# Mutations in a minibinder against a TetR family regulator

The target was a TetR family transcriptional regulator from Pseudomonadota.

Target sequence: MRVKTHWHKDGKQRTVPQVASVVALIIWKVTEETVTHIQQDKFEIASQEQAFAMIEEFLAFFIQLADRVSYVRLGSDLRPPFMQALAKRIAETFDENALPRLGPPGEEGYKSRFIATLNQRLGDYAGFDYADEPDFPVLRYLGNRIMDVMAKHDQSWIIDQIIEIEAPRALAQVQKGLRELLVPDGMTL

Starting binder sequence: SSDADESFEDLLEAAAKVFPDFFKMDVDEFLEFADKLPENLDNEEFDKVLEKLGRALRIFLEEL

Predicted starting complex, target first:
Amino acid sequence: MRVKTHWHKDGKQRTVPQVASVVALIIWKVTEETVTHIQQDKFEIASQEQAFAMIEEFLAFFIQLADRVSYVRLGSDLRPPFMQALAKRIAETFDENALPRLGPPGEEGYKSRFIATLNQRLGDYAGFDYADEPDFPVLRYLGNRIMDVMAKHDQSWIIDQIIEIEAPRALAQVQKGLRELLVPDGMTL
Amino acid sequence: SSDADESFEDLLEAAAKVFPDFFKMDVDEFLEFADKLPENLDNEEFDKVLEKLGRALRIFLEEL
Repeated sequence: MRVKTHWHKDGKQRTVPQVASVVALIIWKVTEETVTHIQQDKFEIASQEQAFAMIEEFLAFFIQLADRVSYVRLGSDLRPPFMQALAKRIAETFDENALPRLGPPGEEGYKSRFIATLNQRLGDYAGFDYADEPDFPVLRYLGNRIMDVMAKHDQSWIIDQIIEIEAPRALAQVQKGLRELLVPDGMTL
Repeated sequence: SSDADESFEDLLEAAAKVFPDFFKMDVDEFLEFADKLPENLDNEEFDKVLEKLGRALRIFLEEL
């Protein structure tokens, strides 16, 4: 027997774009907290450029997680528009935060940069064989993506930090949000 | 969407004041806030409330 969640307490209906916007903010919040925890644990983040490169990797990881959870929980009518709205909203949030901190982009905008990264990572993440609970291989992949943007002296330690501490902590929060929000009976197009 | 009215502008200001530190609230607190948003908001109005909250709280990556 499932306990009623706050989100659907009174039989409320929310549109797919509305649900996606709430999920996007949860993902953004948890990503920012995760990067902050890494810095507080004395890993070096030497520039805002490096910080936003790390942010991109976590956002891509959580978007692919959201896709897997939506595959399990949503039908074929709801999942595609949900994922489209989610990716769009996260890309907009990324752009809004990157511009004032990194300054004007030199070539393509930060939204286009993020979408390009996302598409590449979604292709890679699709190769992992898990349903909706990330396991060691995908967490190791994420750890390697973060290692690639870390200072050389942190590279030998960051993967274990991601796998054992940061990803489990972040996943607990994001999976909770996804389970609460991705309820097809409470969603409309 | 529609032009902002007095009650919608009041909601925007209330959102900015009720959650002054978005990154210190937990997911349950944020879900409760989102659940209480008026059901009559269209998608653009809904996004404006959430965007204003996120922009008002801003992400702080110290010493970036």

All structures and outcomes were computed from models of the binding interface rather than measured.

## L31K/N43D

With L31K/N43D, predicted binding became worse than that of the starting design, the initial template. Binder L31, in helix 2, had rested against target E180 and L181, while binder N43, in helix 3, had hydrogen-bonded to target T15 and Q18 and touched P17. The candidate could not be placed confidently on the target. Both mutations put a charge at a previously neutral contact, and either could have been responsible. Neither was kept.

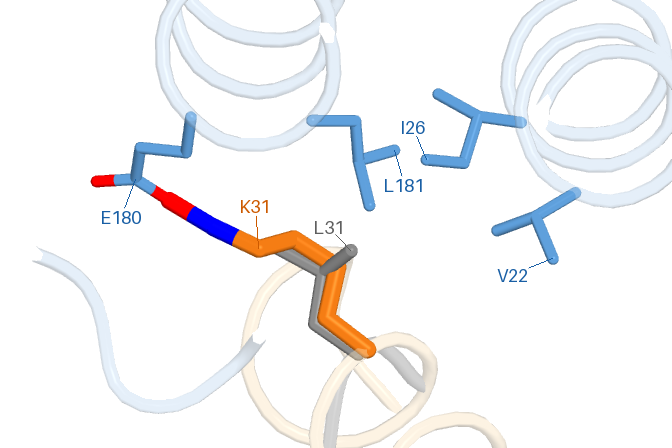
Binder L31K is shown with the old side chain in gray, the new one in orange, and target V22, I26, E180 and L181 in blue. Here and below, any dashes link polar atoms that lie close in one sampled model; the description keeps to bonds found in a majority of the models.

## L31F/F60N

The L31F/F60N candidate was classed as reducing predicted affinity. In the template, binder L31 met target E180 and L181, and binder F60, in the C-terminal loop, only grazed target E32 and T36. No reliable binding geometry emerged for the candidate. A rigid ring may have fitted poorly at position 31, or the polar asparagine may have removed useful nonpolar surface. The starting design remained the template.

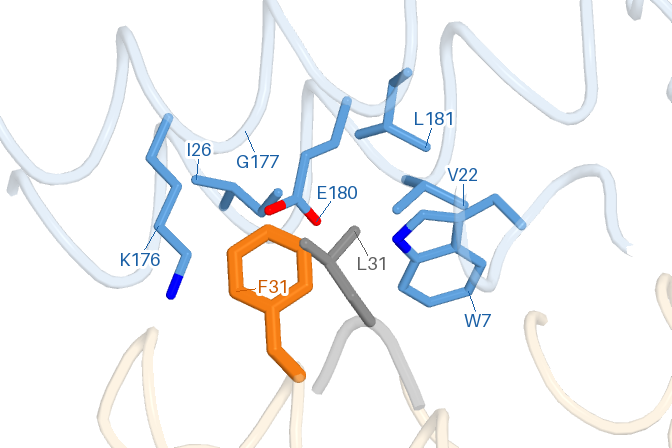
Binder L31F is shown among target residues including W7, I26, E180 and L181.

## V27I/R58P

Against the template, V27I/R58P was predicted to bind better. At binder position 27 in helix 2, isoleucine kept valine's contacts with target I26 and Q173 and also reached K29, consistent with its extra carbon. Binder R58 had only brushed target R101, whereas P58 lay against target E32.

Nearby, binder L57 gained contact with target N97, binder F60 met target V35, and binder L61 formed a backbone hydrogen bond with target Q48. Proline restricts the backbone and may have settled this loop against the target, although its effect was not isolated. Both mutations entered the template.

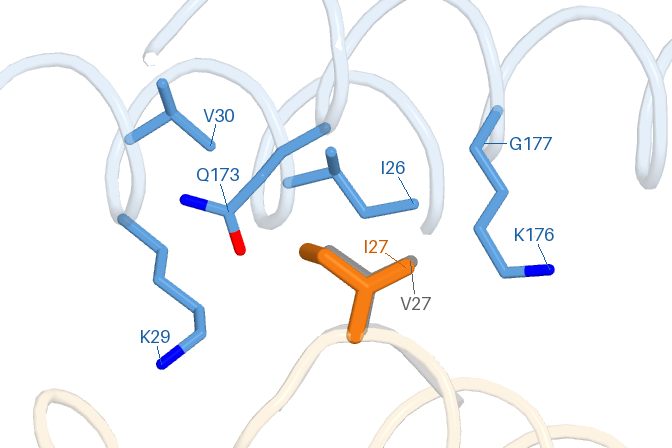
Binder V27I is shown with target residues including I26, K29, Q173 and K176.

## E32S/R55K

The binder carrying E32S/R55K was a weaker predicted hit than the template. Binder E32, in helix 2, had made marginal contact with target V3, and S32 formed a backbone hydrogen bond with target H6. However, the salt bridge from binder loop residue R55 to target E96 disappeared, and K55 found no lasting partner. Lysine retained the charge but perhaps lacked the reach and hydrogen-bonding geometry of arginine. The pair was discarded.

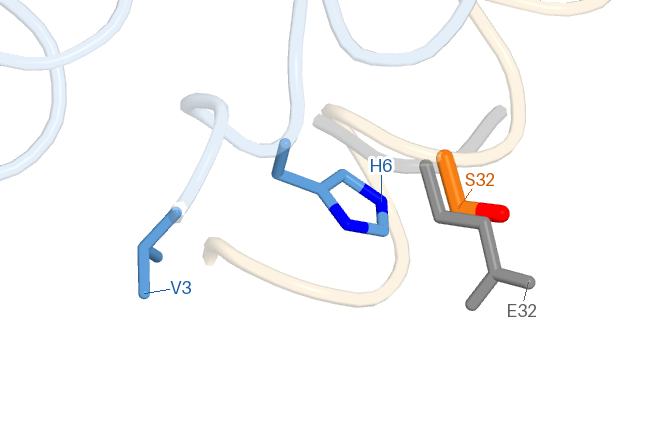
Binder E32S is shown beside target V3 and H6.

## L53F/F60L

After L53F/F60L, modelled binding improved. In binder helix 3, L53 had scarcely reached target L25, whereas the larger F53 packed against it. In the binder loop, F60 had contacted target V35, T36, Q39 and I45, of which L60 retained T36 and Q39.

Elsewhere, binder L31 gained target I26, while the losses included a salt bridge from binder D35 to target K12. Better coverage of the hydrophobic target L25 was a plausible benefit, but neither mutation was tested alone. This candidate became the template.

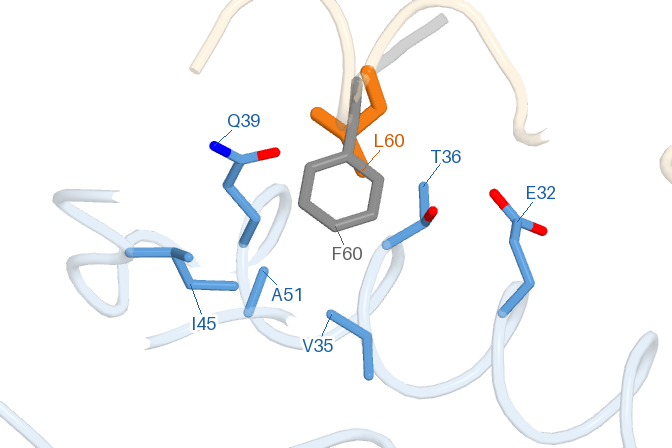
Binder F60L is shown with target residues including V35, T36, Q39 and I45.

## F22V/L60G

With F22V/L60G, predicted binding became far worse. Binder F22, in helix 1, had lain against target L25 and K29; valine kept only the backbone hydrogen bond to K29. Neighboring binder F23 also lost target W28. Binder L60 had contacted target T36 and Q39, but glycine, lacking a side chain, barely reached Q39. Both mutations removed nonpolar surface from the interface, which probably accounted for the decline. The template was retained.

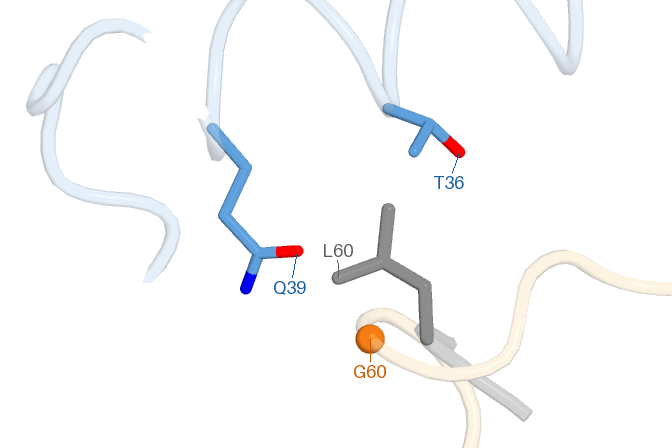
Binder L60G is shown beside target T36 and Q39.

## L37F/L64V

The L37F/L64V candidate was classed as sharply reducing predicted affinity. Binder L37, in the loop after helix 2, had made backbone hydrogen bonds with target K12 and R14, and F37 kept only the latter. At the binder's C terminus, L64 had touched target I45, S47 and Q48, whereas the shorter valine made no persistent contact.

Binder E32 and D35 gained contact with target H6, but binder A34 and F46 lost their interactions with target R14. The added ring may therefore have disturbed the fit around that arginine. Neither mutation was carried forward.

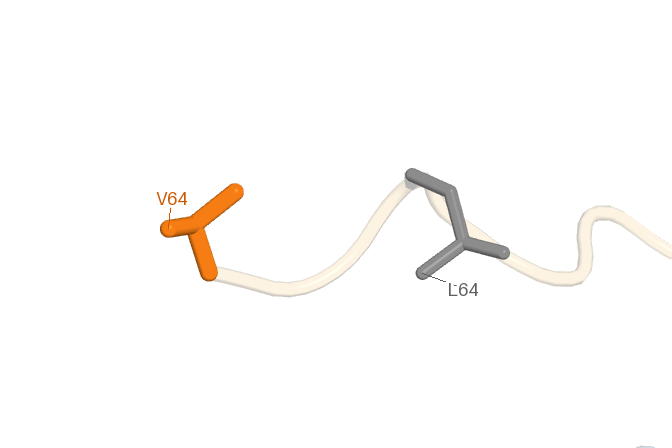
Binder L64V is shown with the old binder laid onto the new pose and no target residue near enough to draw.

## L61S

Relative to the template, L61S was predicted to bind better. Binder loop residue L61 had formed a backbone hydrogen bond with target Q48, while serine had no stable target contact. The gains appeared at binder I59, which now packed against target E32, T36 and Q39. A small polar residue, easily exposed to solvent, may have let the loop rearrange and present I59 more effectively. The mutation was added to the template.

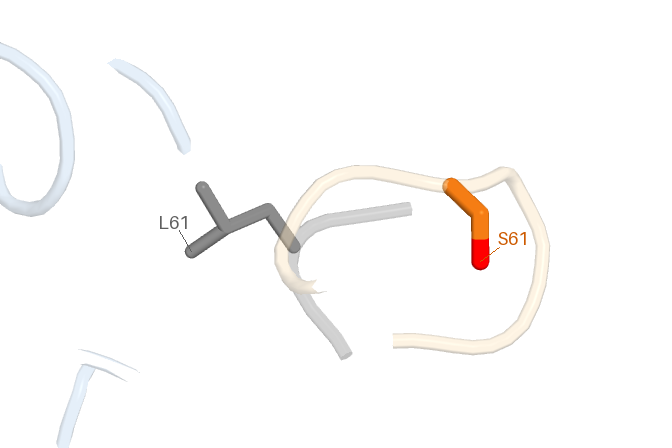
Binder L61S is shown with the old binder superimposed on the new pose and no target residue within drawing range.

## E29D/E51K

The binder carrying E29D/E51K was a much weaker predicted hit than the template. Binder position 29, in helix 2, had no consistent target contact before or after. In helix 3, binder E51 had also lacked one, whereas K51 lay against target R89. Bringing these positive side chains together may have been unfavorable, and aspartate generally supports helices less well than glutamate. The contacts alone did not explain the large decline, since binder N43 and L50 both gained packing. The template was unchanged.

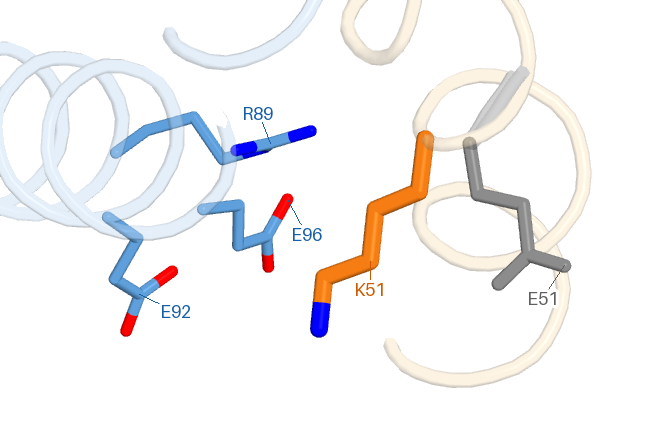
Binder E51K is shown with target R89, E92 and E96.

## E32A/E39D

After E32A/E39D, computed binding improved. Neither glutamate nor alanine at binder position 32, in helix 2, engaged the target steadily. In the following loop, binder D39 kept the contact with target K12 but lost the hydrogen bond that E39 had made to the backbone of target Q13. Binder L37 gained a backbone hydrogen bond with target K12. Alanine may have supported the helix, or the shorter acid may have let the loop sit closer. Both mutations were carried forward.

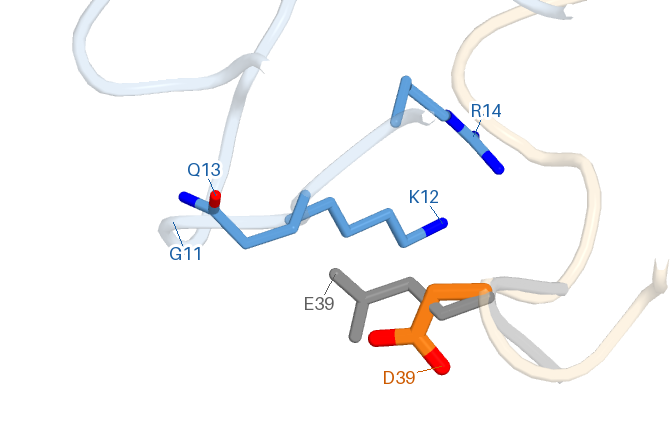
Binder E39D is shown beside target G11, K12, Q13 and R14.

## I27S/P58F

With I27S/P58F, predicted binding fell steeply. Binder I27 had packed against target K29, Q173 and K176, but the small, polar serine only skimmed Q173. Binder P58 had rested on target E32, while phenylalanine, despite its size, made only glancing contact with target E32 and R101.

Binder F23 also lost target W28 and K29, and binder R55 lost its salt bridge to target E96, although a new one joined binder D47 to target R89. Poorer packing in helix 2 and a less constrained loop were both plausible causes. The pair was not adopted.

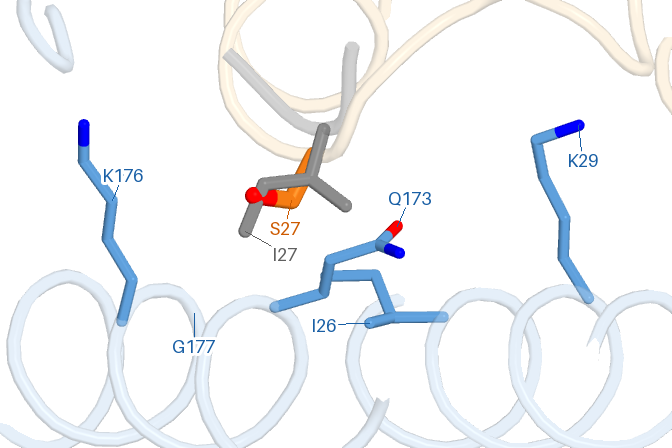
Binder I27S is shown with target residues including K29, Q173 and K176.

## F22V

On its own, F22V was classed as strongly reducing predicted affinity. Binder F22 had covered target L25 and K29 and made a backbone hydrogen bond with K29. With valine, the model gave no dependable placement. This single mutation showed that the change at position 22 sufficed for a large loss, probably because a short, branched side chain could not span the surface covered by the ring. The template kept F22.

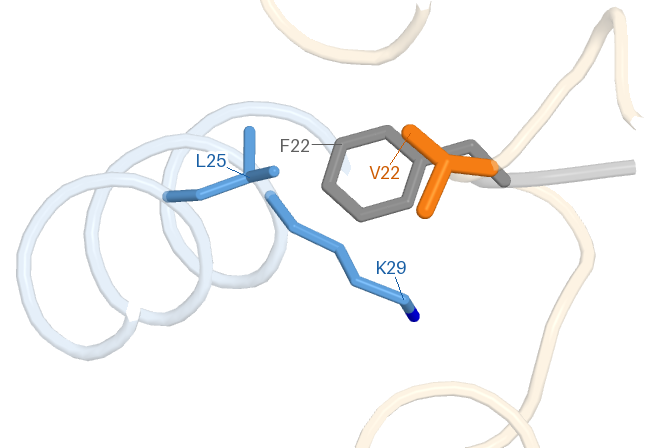
Binder F22V is shown beside target L25 and K29.

## F22V/N43E

Compared with the template, F22V/N43E was predicted to bind far worse. Besides removing the ring from target L25 and K29, it replaced binder N43, a hydrogen-bond partner of target T15 and Q18, with a longer, charged residue. The resulting complex was too uncertain for contacts to be assigned. Because F22V alone had done similar damage, the effect of N43E remained unknown. Both mutations were dropped.

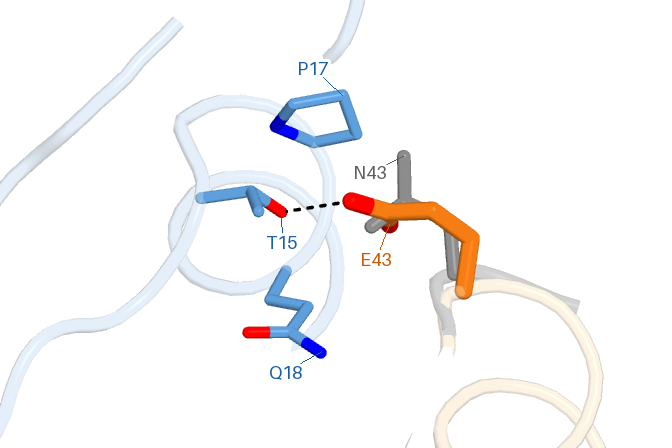
Binder N43E is shown with target T15, P17 and Q18.

## P38E

The binder carrying P38E was a far weaker predicted hit than the template. Binder P38, in the loop between helices 2 and 3, had formed a backbone hydrogen bond with target R14, and the candidate had no trustworthy bound arrangement. Glutamate could in principle have made the same backbone bond, so proline's contribution was probably to hold the loop in shape. P38 was retained.

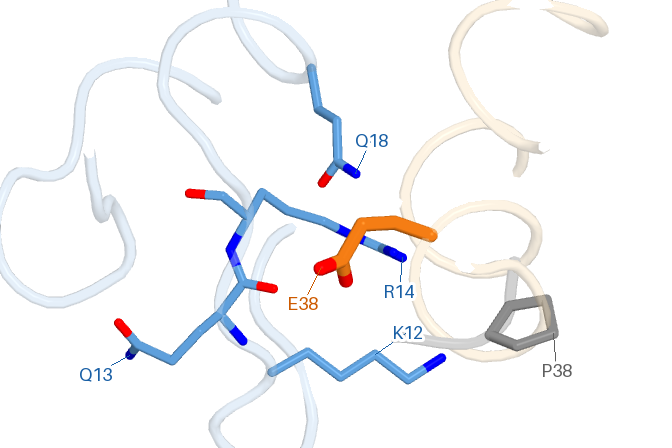
Binder P38E is shown laid onto the earlier design's pose, with target K12, Q13, R14 and Q18.

## D47G/G54M

After D47G/G54M, modelled binding deteriorated greatly. In helix 3, binder D47 had hydrogen-bonded to target S21, whereas G47 made a backbone hydrogen bond with target R89. Binder M54 preserved glycine's backbone bond to target N97 and added packing against target A24, L25, R89 and T93.

Binder F30 and L50 also gained contacts, but binder F23, I27 and L31 lost target W28, K29 and I26, respectively. Methionine may have wedged the binder out of position, or the new glycine may have loosened the helix. The template stood.

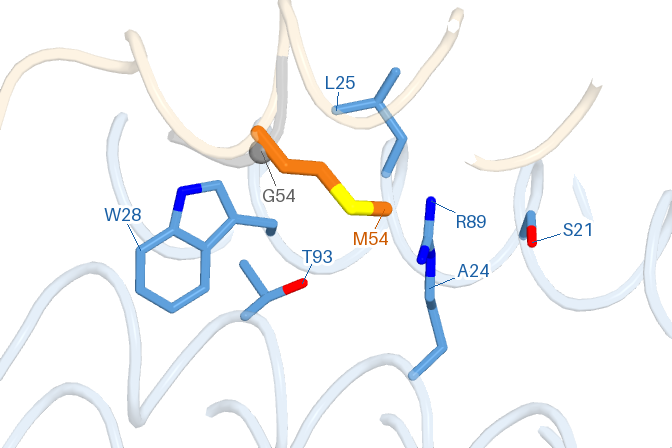
Binder G54M is shown among target residues including A24, L25, R89 and T93.

## F22V/E51K

With F22V/E51K, expected binding became much worse. Binder F22 had packed against target L25 and K29, while binder E51 had no regular partner on the target. The candidate's position could not be established with confidence. This resembled F22V alone, so lysine provided no evident rescue, and neither mutation was kept.

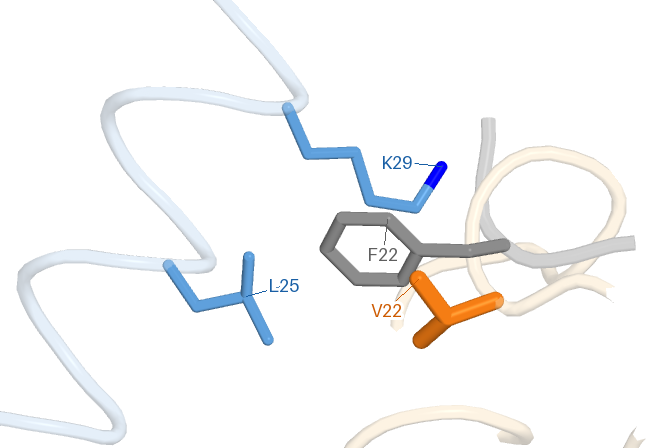
Binder F22V is shown in this candidate with target L25 and K29.

## L57F/L60F

The L57F/L60F candidate was classed as greatly reducing predicted affinity. Binder loop residue L57 had nestled among target W28, E32, F52, I55, N97 and R101, of which F57 retained only W28, E32 and I55. Binder L60, which in this template contacted target Q48, A51, F52 and R101, kept those partners as phenylalanine and added I55.

Binder A56 lost its backbone hydrogen bond to target W28, and binder I59 lost packing against target E32 and T36. Together, the rings were probably too bulky for the loop to seat closely. The pair was rejected.

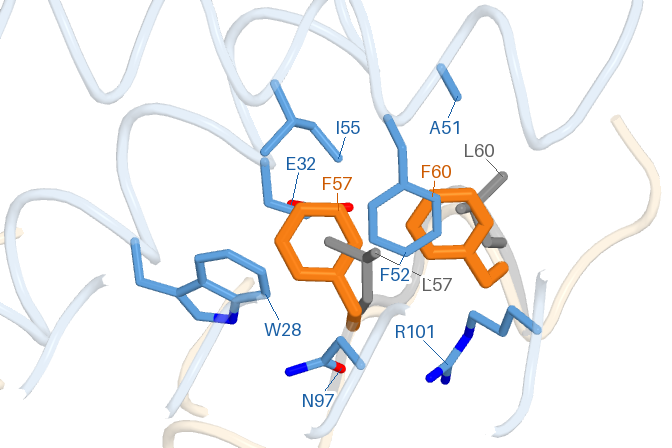
Binder L57F/L60F is shown with target residues including W28, E32, F52, I55 and R101.

## The resulting design

The best design overall was the template obtained with E32A/E39D. It carried V27I/E32A/E39D/L53F/R58P/F60L/L61S, had a confidently modelled interface, and was predicted to bind far better than the starting design.

Final binder sequence: SSDADESFEDLLEAAAKVFPDFFKMDIDEFLAFADKLPDNLDNEEFDKVLEKFGRALPILSEEL

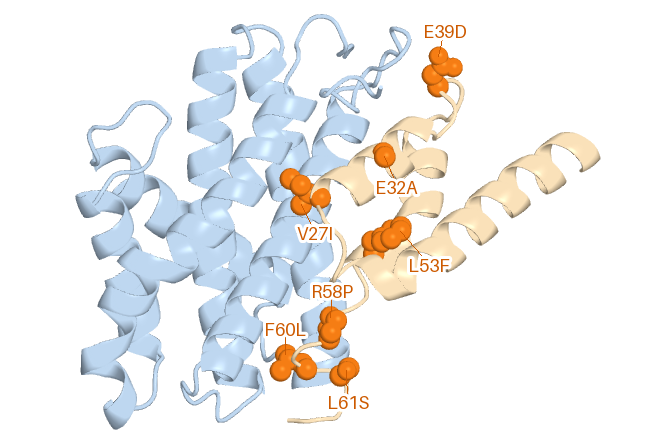
The whole final complex is shown with the target in pale blue, the binder in pale orange, and side chains that differ from the start as orange spheres.

## What the predictions favored

The predictions favored hydrophobic coverage of target L25, I26, W28 and K29, supplied by aromatic binder residues F22, F23, F30 and F53 and aliphatic I27, L31 and L50. F22 had the most direct support. Around target K12, R14 and Q18, the binder relied largely on backbone hydrogen bonds, with proline preferred over glutamate at binder position 38. Short polar binder residues N43 and D47 bonded to target T15, Q18 and S21, and binder R55 paired with target E96.

In the binder's C-terminal loop, the favored arrangement combined aliphatic L57, I59 and L60 with a rigid P58 and a small, polar S61.

The clearest binder mutations to avoid were F22V and P38E. Paired mutations also argued, less directly, against shrinking binder position 27, replacing L31, placing lysine near target R89, or adding bulk at binder positions 37, 54, 57 and 60. Added local packing was not favored in itself, particularly when established contacts were lost elsewhere.